Tuning a nanobody against Darcynin

Target, Darcynin from Pseudomonadota: MNTAPETVTLFMLVKANRSWLDASADERQRNIATHLAPLLTQYEGALRLRYFDTEFYSARISDIWIWEAANHAVWQGFTEALRDTPFWNDFFEIKEILQGVEAQHL

Starting nanobody, numbered sequentially along the chain: QVQLVETGGGLVQPGGSLRLSCTASGFTISSYMMTWYRQAPGKQRELVAVIFFGDLFINYTDSVRGRFTISRDNTKNMVYLQMNSLKPEDTAVYYCNVFGGGSWGQGTQVTVSS

Structure prediction before any mutation:
Amino acid sequence: MNTAPETVTLFMLVKANRSWLDASADERQRNIATHLAPLLTQYEGALRLRYFDTEFYSARISDIWIWEAANHAVWQGFTEALRDTPFWNDFFEIKEILQGVEAQHL
Amino acid sequence: QVQLVETGGGLVQPGGSLRLSCTASGFTISSYMMTWYRQAPGKQRELVAVIFFGDLFINYTDSVRGRFTISRDNTKNMVYLQMNSLKPEDTAVYYCNVFGGGSWGQGTQVTVSS
Repeated sequence: MNTAPETVTLFMLVKANRSWLDASADERQRNIATHLAPLLTQYEGALRLRYFDTEFYSARISDIWIWEAANHAVWQGFTEALRDTPFWNDFFEIKEILQGVEAQHL
Repeated sequence: QVQLVETGGGLVQPGGSLRLSCTASGFTISSYMMTWYRQAPGKQRELVAVIFFGDLFINYTDSVRGRFTISRDNTKNMVYLQMNSLKPEDTAVYYCNVFGGGSWGQGTQVTVSS
């Protein structure tokens, strides 16, 4: 079904850096409010996030952010903006971004 | 089926308080960003509050900051909105949803009458 629109599912595997781990709750909240929340609001309805804490299962990956974007243009625009925030370059190390498609059959 | 059911609305005088509840069924809220929205008659639906799981990030629209508090209880699969110092402009139907979600419940009416 190459002509049907499909959402894009991205698995962003990250490791939290000391700058995030050592930040106070107030500092984390201020950075989210300043840098992340406005961006997520801009893409409301076109982008969905699920967040998993994986630190107890992996030393390499502390968190997985699962994004569902309405299309590739949404994902591209969101990530271009996210790259300008401390969330891309300071608080977390992006280990890998994987794209998958929902399995149709097993 | 995924369902979000809002309760706790009502009629209240200016300066009063209400606590809204959102019960989620058919999915577990713990991995999602949970959000409260409101819609007044003749206006567009607006984001009121958001809460991130795992880091307890909480953010509010400017008009409610300092008066409203979002919280959640993952064990009960519930999200709350404590509304204090209510004003007539807070009158609206209030909805909860996952951030970026597609299905809306019936909402709960909040009416602040002067």

All structures and binding outcomes here are computed predictions, not measurements.

What happens with S31G+G100N? The binder's Ser31, in CDR1, hydrogen-bonds to target Arg50, pairs backbones with Tyr51 and rests on Phe52, while its Gly100, in CDR3, grazes target Glu44, Gly45, Leu47 and Arg48. Computed binding goes down, and no reliable pose emerges. Losing the serine hydroxyl may loosen the hold on that target strand. The starting design remains the parent sequence, on which each step builds until a variant beats it.

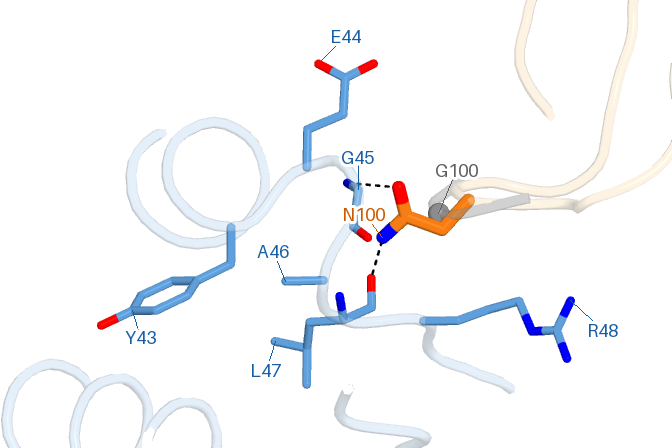
G100N near target Glu44, Gly45, Leu47 and Arg48, with the old side chain gray, the new one orange and target residues blue. Here and below, any dashes link polar atoms that lie close in one sampled model; the text counts only contacts that most of the models share.

How about M33E+F52W+F99W? All three binder residues touch target Leu40, with Met33 also meeting Leu49, Phe52 meeting Ile32 and Leu36, and Phe99 meeting Glu44. The variant comes out behind in the prediction, without a trustworthy pose. Burying a charge against leucines is costly, so the glutamate is a plausible cause, though not an isolated one.

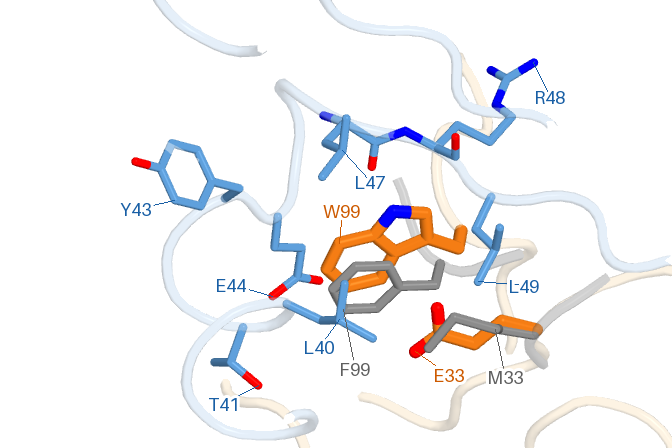
F99W and M33E, overlaid on the parent's pose, by target Leu40, Glu44 and Leu49.

What do larger rings do in S31F+F57W? Binder Ser31 bonds to the target strand, and Phe57, in CDR2, lies on the target's helical Ile32, Ala33 and Ala37. The pair is predicted to weaken binding and leaves the placement uncertain. Phenylalanine cannot make serine's side-chain hydrogen bond, and either ring may be too bulky.

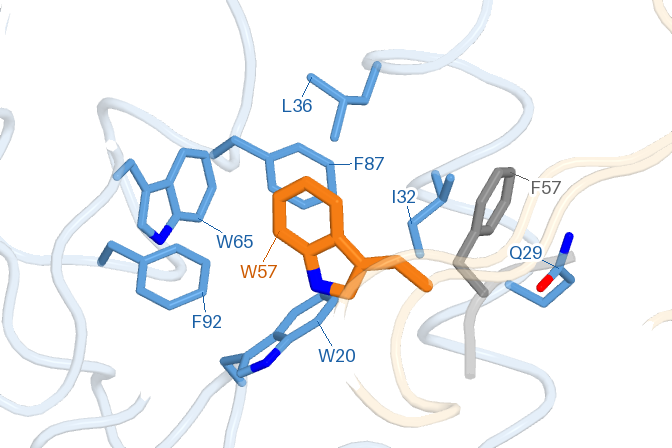
F57W among target Trp20, Gln29, Ile32 and Leu36.

Where does D55Y+L56H+F99M lead? In the binder, Asp55 has no steady partner, Leu56 brushes target Gln29, and Phe99 covers target Leu40 and Glu44. Computed binding is about level, so the parent sequence stays. The new Tyr55 packs against target Trp20, Ile32, Tyr51 and Phe92 and hydrogen-bonds to Asp63 and Trp65. But binder Met99 gives up target Glu44, and binder Phe52 leaves target Ile32 and Leu40. Gains and losses may cancel.

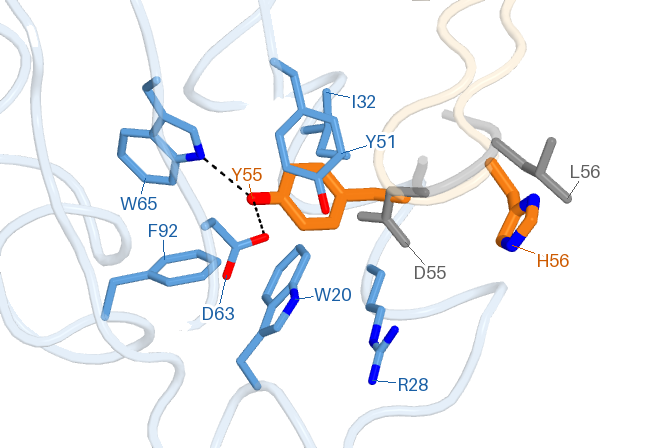
D55Y and L56H near target Trp20, Ile32, Tyr51, Asp63 and Trp65.

What of S31G+M33F+F99Y? These replace the binder's serine bonded to target Arg50, its methionine on target Leu40 and Leu49, and its phenylalanine on target Leu40 and Glu44. In the prediction this variant falls behind, with no dependable pose. The missing hydroxyl at 31 is again a suspect, as is crowding around target Leu40.

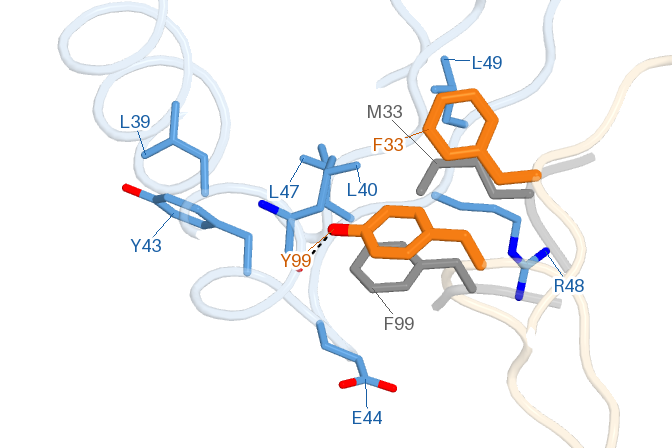
F99Y and M33F beside target Leu40, Glu44 and Leu49.

How does F53P+F57Y+F99W fare? Binder Phe53 lies on target Arg50 and Tyr51, Phe57 on the target helix, and Phe99 on target Leu40 and Glu44. The changes are predicted to strengthen binding, and all enter the parent sequence. Binder Pro53 keeps target Tyr51, Tyr57 extends to target Gln29, and Trp99 adds target Leu47 and Arg48. Broader ring coverage probably helps, and proline may stiffen CDR2. Trp99 was also in an earlier losing set, so a set's result need not describe each member.

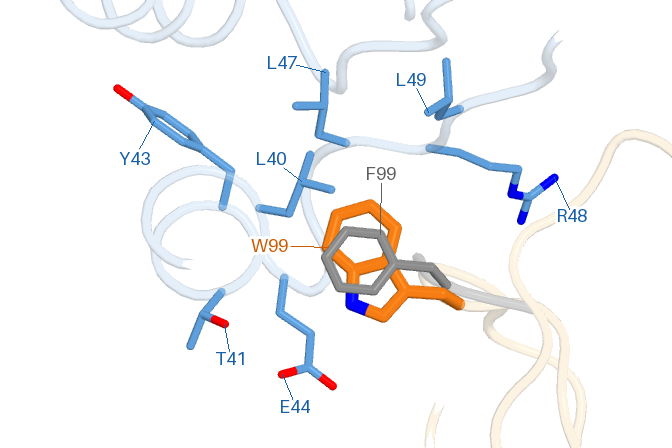
F99W with target Leu40, Glu44, Leu47 and Arg48.

Now what about Y32I+Y57S+G102E? The binder's Tyr32 leans on target Arg50, its Tyr57 spans target Gln29, Ile32, Ala33 and Ala37, and its Gly102 just reaches target Arg48. Computed binding drops sharply, and no convincing pose remains. Removing two aromatic faces likely costs more than a glutamate near an arginine could repay.

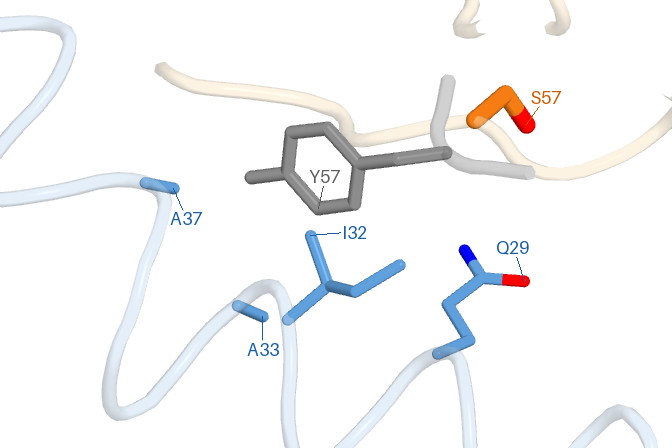
Y57S opposite target Gln29, Ile32, Ala33 and Ala37.

What follows from F52W+G100S? Binder Phe52 sits on target Ile32 and Leu40, and Gly100 makes a backbone hydrogen bond to target Arg48. This design comes out far ahead in the prediction and becomes the parent sequence. Binder Trp52 now also reaches target Leu36, Ala37 and Leu49, while Ser100 hydrogen-bonds to the backbone of target Gly45 and Leu47, although Trp99 slips off target Leu47 and Arg48. The indole seems to fill a hydrophobic patch and the hydroxyl to fasten the adjoining loop, but their shares cannot be separated.

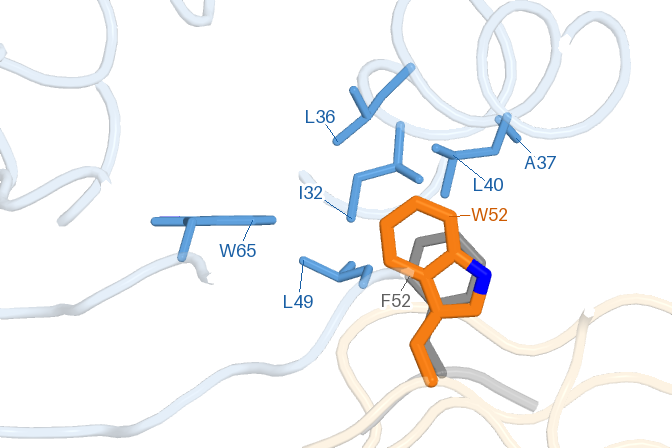
F52W against target Ile32, Leu36, Ala37, Leu40 and Leu49.

What is the effect of Y57L+G101D? Binder Tyr57 covers the target helix from Gln29 to Ala37, whereas Gly101 has no lasting contact. The prediction puts the variant far behind and cannot place it with confidence. Leucine is hydrophobic but may lack the flat reach of a ring, and the added charge could also contribute.

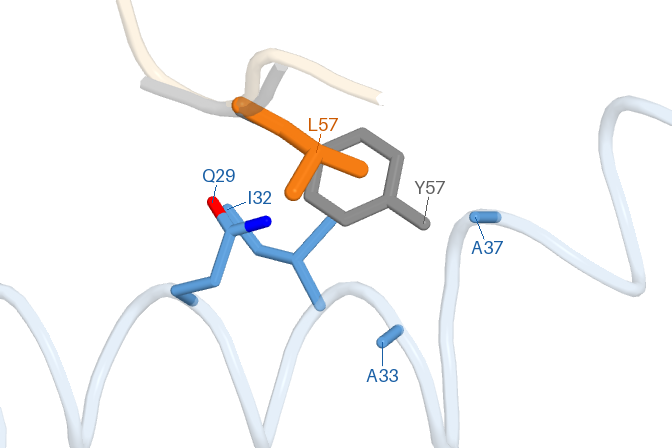
Y57L, overlaid on the parent's pose, by target Gln29, Ile32, Ala33 and Ala37.

And M33I+G54K+G101S? Binder Met33 packs against target Leu40 and Leu49, and neither glycine has a steady partner. Computed binding goes up, and all three changes are carried forward. Binder Lys54 lies along target Tyr51 and forms a salt bridge with target Asp53, while Ile33 only skims the leucines and Ser101 skims target Arg48. Binder Tyr32 gains a hydrogen bond to target Arg50, and Trp99 recovers target Leu47 and Arg48, though Trp52 loses target Leu49. The charge pair is an appealing explanation, but these neighboring adjustments may matter as much.

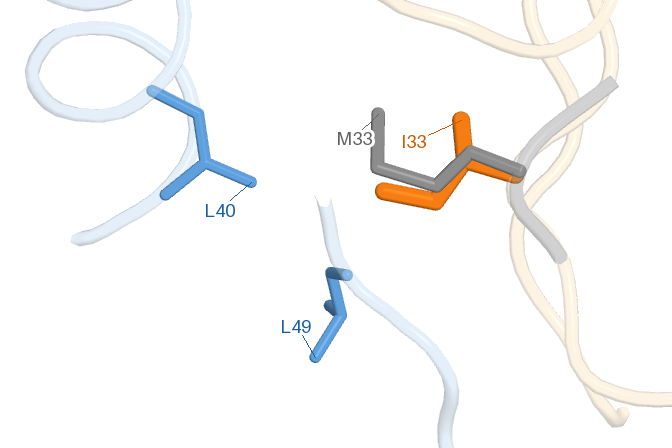
M33I next to target Leu40 and Leu49.

What comes of L56R+Y57F+S101T? Binder Leu56 lightly touches target Trp20, Arg28, Gln29 and Ile32, Tyr57 lies on the helix, and Ser101 grazes target Arg48. The set is predicted to weaken binding greatly. Yet binder Arg56 forms salt bridges with target Asp53 and Asp63, and Phe57 keeps the tyrosine's partners. Arg56 also takes over the packing on target Tyr51 from binder Lys54, so the two cations may compete. The contacts do not explain so large a fall.

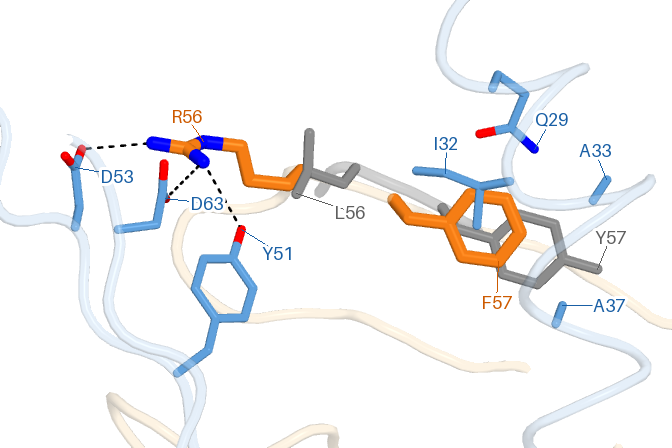
Y57F and L56R with target Gln29, Ile32, Tyr51, Asp53 and Asp63.

Suppose the changes are I33V+W52M+Y57F? Binder Ile33 skims target Leu40 and Leu49, Trp52 covers target Ile32, Leu36, Ala37 and Leu40, and Tyr57 lies alongside on the helix. Here computed binding goes down. Binder Val33 packs on target Leu49 and Phe57 holds the same contacts, but Met52 trades the helical patch for target Trp65. Uncovering that patch is the likeliest cost.

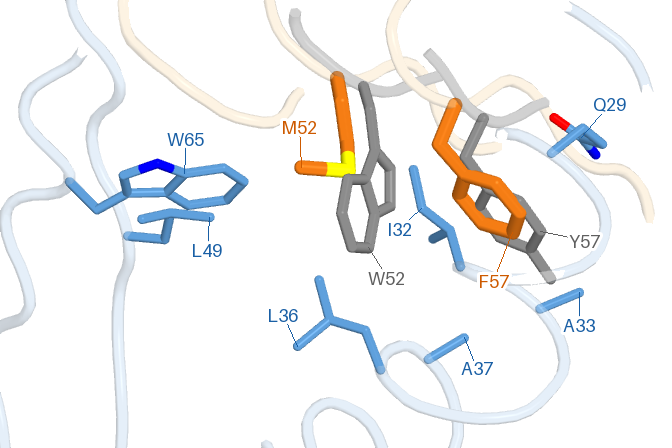
Y57F and W52M near target Ile32, Leu36, Ala37 and Trp65.

How does the interface take I33F+P53R+I58Q? Binder Ile33 sits close to the target's Leu40 and Leu49, Pro53 rests on target Tyr51, and the backbone of Ile58 hydrogen-bonds to target Gln29. The variant lands far behind in the prediction, with its pose unresolved. A ring at 33 may crowd the leucines, and replacing proline may relax CDR2.

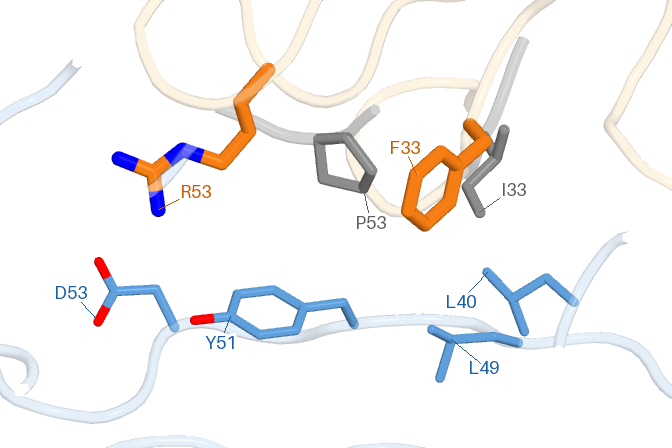
I33F and P53R by target Leu40, Leu49, Tyr51 and Asp53.

What would W52F+K54A+G102D do? Binder Trp52 fills the helical patch, Lys54 engages target Tyr51 and Asp53, and Gly102 has no regular partner. Predicted binding hardly moves, and the parent sequence is kept. Binder Phe52 retains target Ile32 and Leu40, Ala54 makes no steady contact, and Asp102 brushes target Arg48. Unless the aspartate compensates, neither the larger ring nor the salt bridge is essential, which cautions against crediting them alone for the earlier gains.

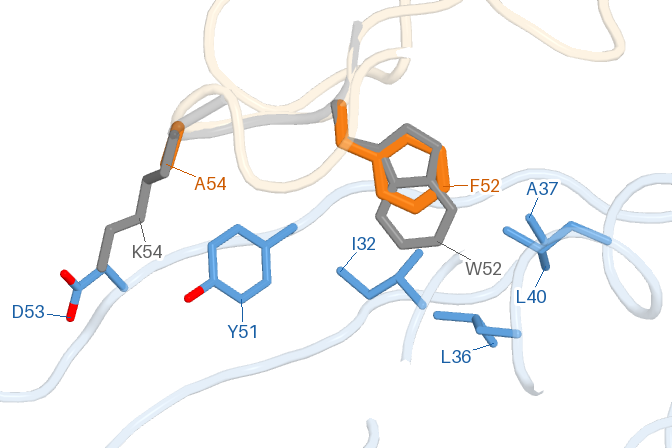
W52F and K54A with target Ile32, Leu36, Leu40, Tyr51 and Asp53.

What about S31G+S100K? Binder Ser31 bonds to target Arg50 and Tyr51, and Ser100 to the backbone of target Gly45 and Leu47. Computed binding falls steeply. Binder Gly31 keeps only the backbone pairing with target Tyr51, Lys100 merely packs on target Gly45, and Tyr32 loses its bond to target Arg50. Small hydroxyl groups seem well suited to these polar anchor points, though both were removed together.

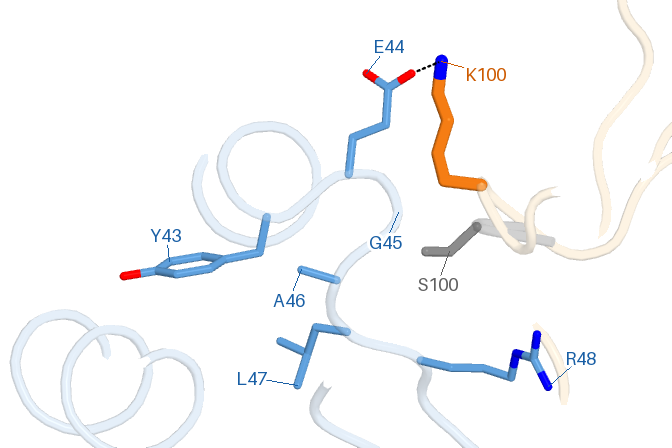
S100K beside target Glu44, Gly45, Leu47 and Arg48.

How does CDR2 respond to P53Q+Y57H+I58V? Binder Pro53 touches target Tyr51, Tyr57 covers the helix, and Ile58 bonds through its backbone to target Gln29. A large loss of binding is predicted, and no credible pose is found. Histidine offers a smaller, more polar face to a mostly nonpolar surface, and the loop may also miss its proline.

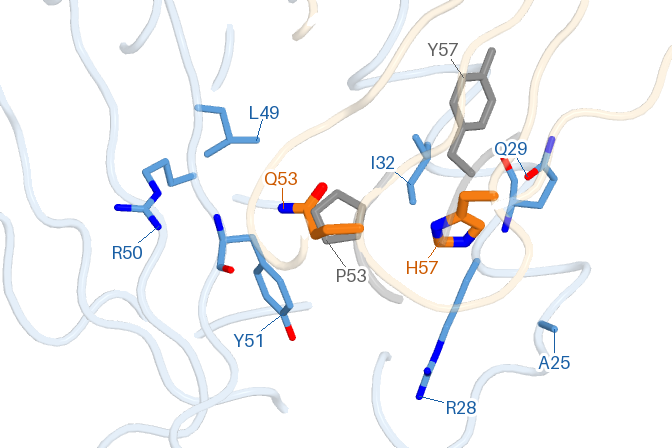
Y57H and P53Q, overlaid on the parent's pose, near target Gln29, Ile32 and Tyr51.

What results from W52D+K54R+G102E? Binder Trp52 lies on target Ile32, Leu36, Ala37 and Leu40, Lys54 pairs with target Asp53, and Gly102 is unengaged. This comes out well behind in the prediction, by a large margin. Binder Arg54 bridges to target Asp53 and Asp63, and Glu102 grazes target Gly45, but Asp52 abandons the hydrophobic patch for a hydrogen bond to target Tyr51. Extra salt bridges apparently cannot replace that nonpolar packing.

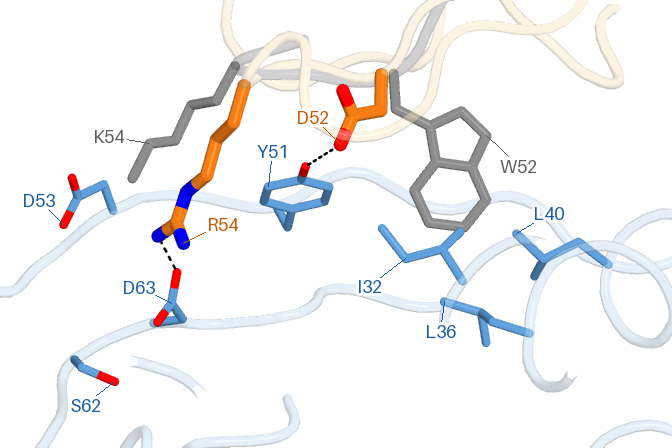
K54R and W52D among target Ile32, Leu36, Leu40, Asp53 and Asp63.

Where does Y57R+I58G+S100R leave things? Binder Tyr57 and Ile58 hold the target helix around Gln29, and Ser100 holds the target backbone at Gly45 and Leu47. Computed binding goes far down, with no secure placement. Long, charged side chains probably suit neither the nonpolar helix face nor the close approach to the loop, and glycine may loosen CDR2.

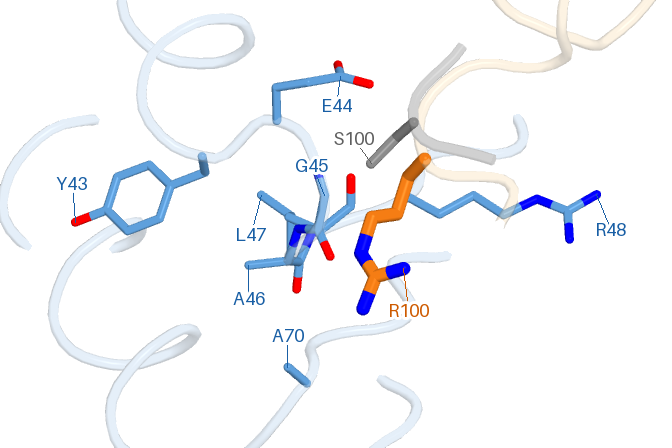
S100R near target Glu44, Gly45, Leu47 and Arg48.

What does W99Q+S101G bring? Binder Trp99 spreads over target Leu40, Glu44, Leu47 and Arg48, and Ser101 just touches that arginine. The pair is predicted to weaken binding. Binder Gln99 packs on target Arg48 and makes a backbone bond to it, Gly101 still grazes it, and Ile33 and Trp52 pick up target Leu49. However, binder Ser100 loses its bonds to the target backbone, suggesting that the large ring both covers target Leu40 and helps position the serine.

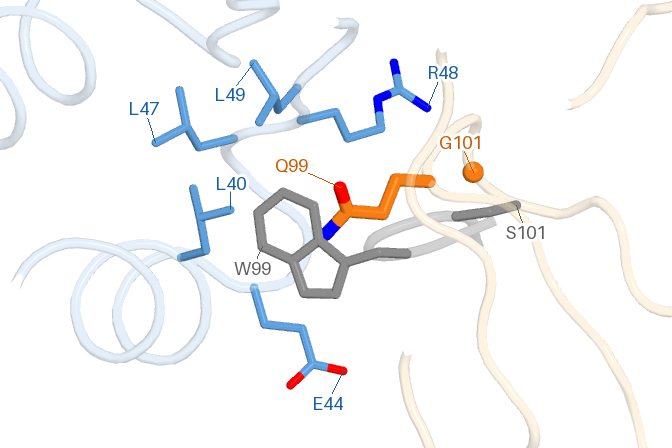
W99Q and S101G with target Leu40, Glu44, Leu47 and Arg48.

The best design is therefore the parent sequence from the tenth step, carrying M33I+F52W+F53P+G54K+F57Y+F99W+G100S+G101S. It comes out far ahead of the start in the prediction, with a confidently modelled interface.

Final nanobody: QVQLVETGGGLVQPGGSLRLSCTASGFTISSYIMTWYRQAPGKQRELVAVIWPKDLYINYTDSVRGRFTISRDNTKNMVYLQMNSLKPEDTAVYYCNVWSSGSWGQGTQVTVSS

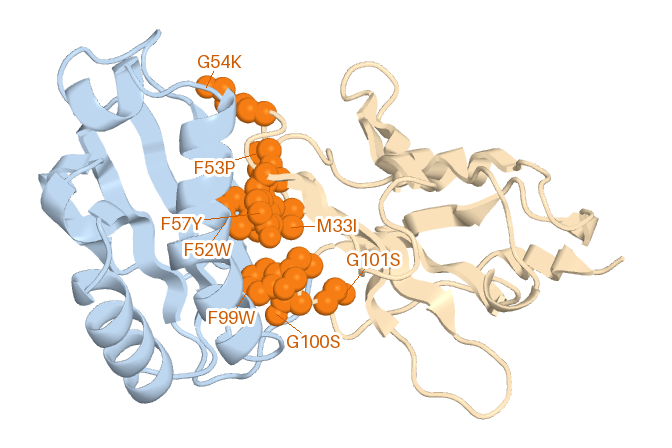
The final complex, with the target pale blue, the binder pale orange and side chains that differ from the start as orange spheres.

What, then, does Darcynin want? The predictions favor aromatic cover over its helical face from Gln29 to Leu40: tryptophan or phenylalanine at binder position 52, tyrosine at 57, and tryptophan at 99, reaching toward the target's Leu47 and Arg48. Around this core they favor well-placed hydrogen bonds, with binder Ser31 and Tyr32 on target Arg50, and binder Ser100 on the backbone of target Gly45 and Leu47. The best design also bonds binder Tyr37 to target Glu44 and the backbone of binder Ile58 to target Gln29. A moderate aliphatic residue at binder 33 and proline at 53 fit well, while lysine at 54, facing target Asp53, appears optional.

The predictions disfavor sets that put charges against the hydrophobic patch, strip the rings from binder 52, 57 or 99, enlarge 33 to an aromatic, or replace the serines at 31 and 100. Added salt bridges do not rescue such a loss of packing in the case tried. Because every step combines changes, these preferences are inferences from recurring patterns.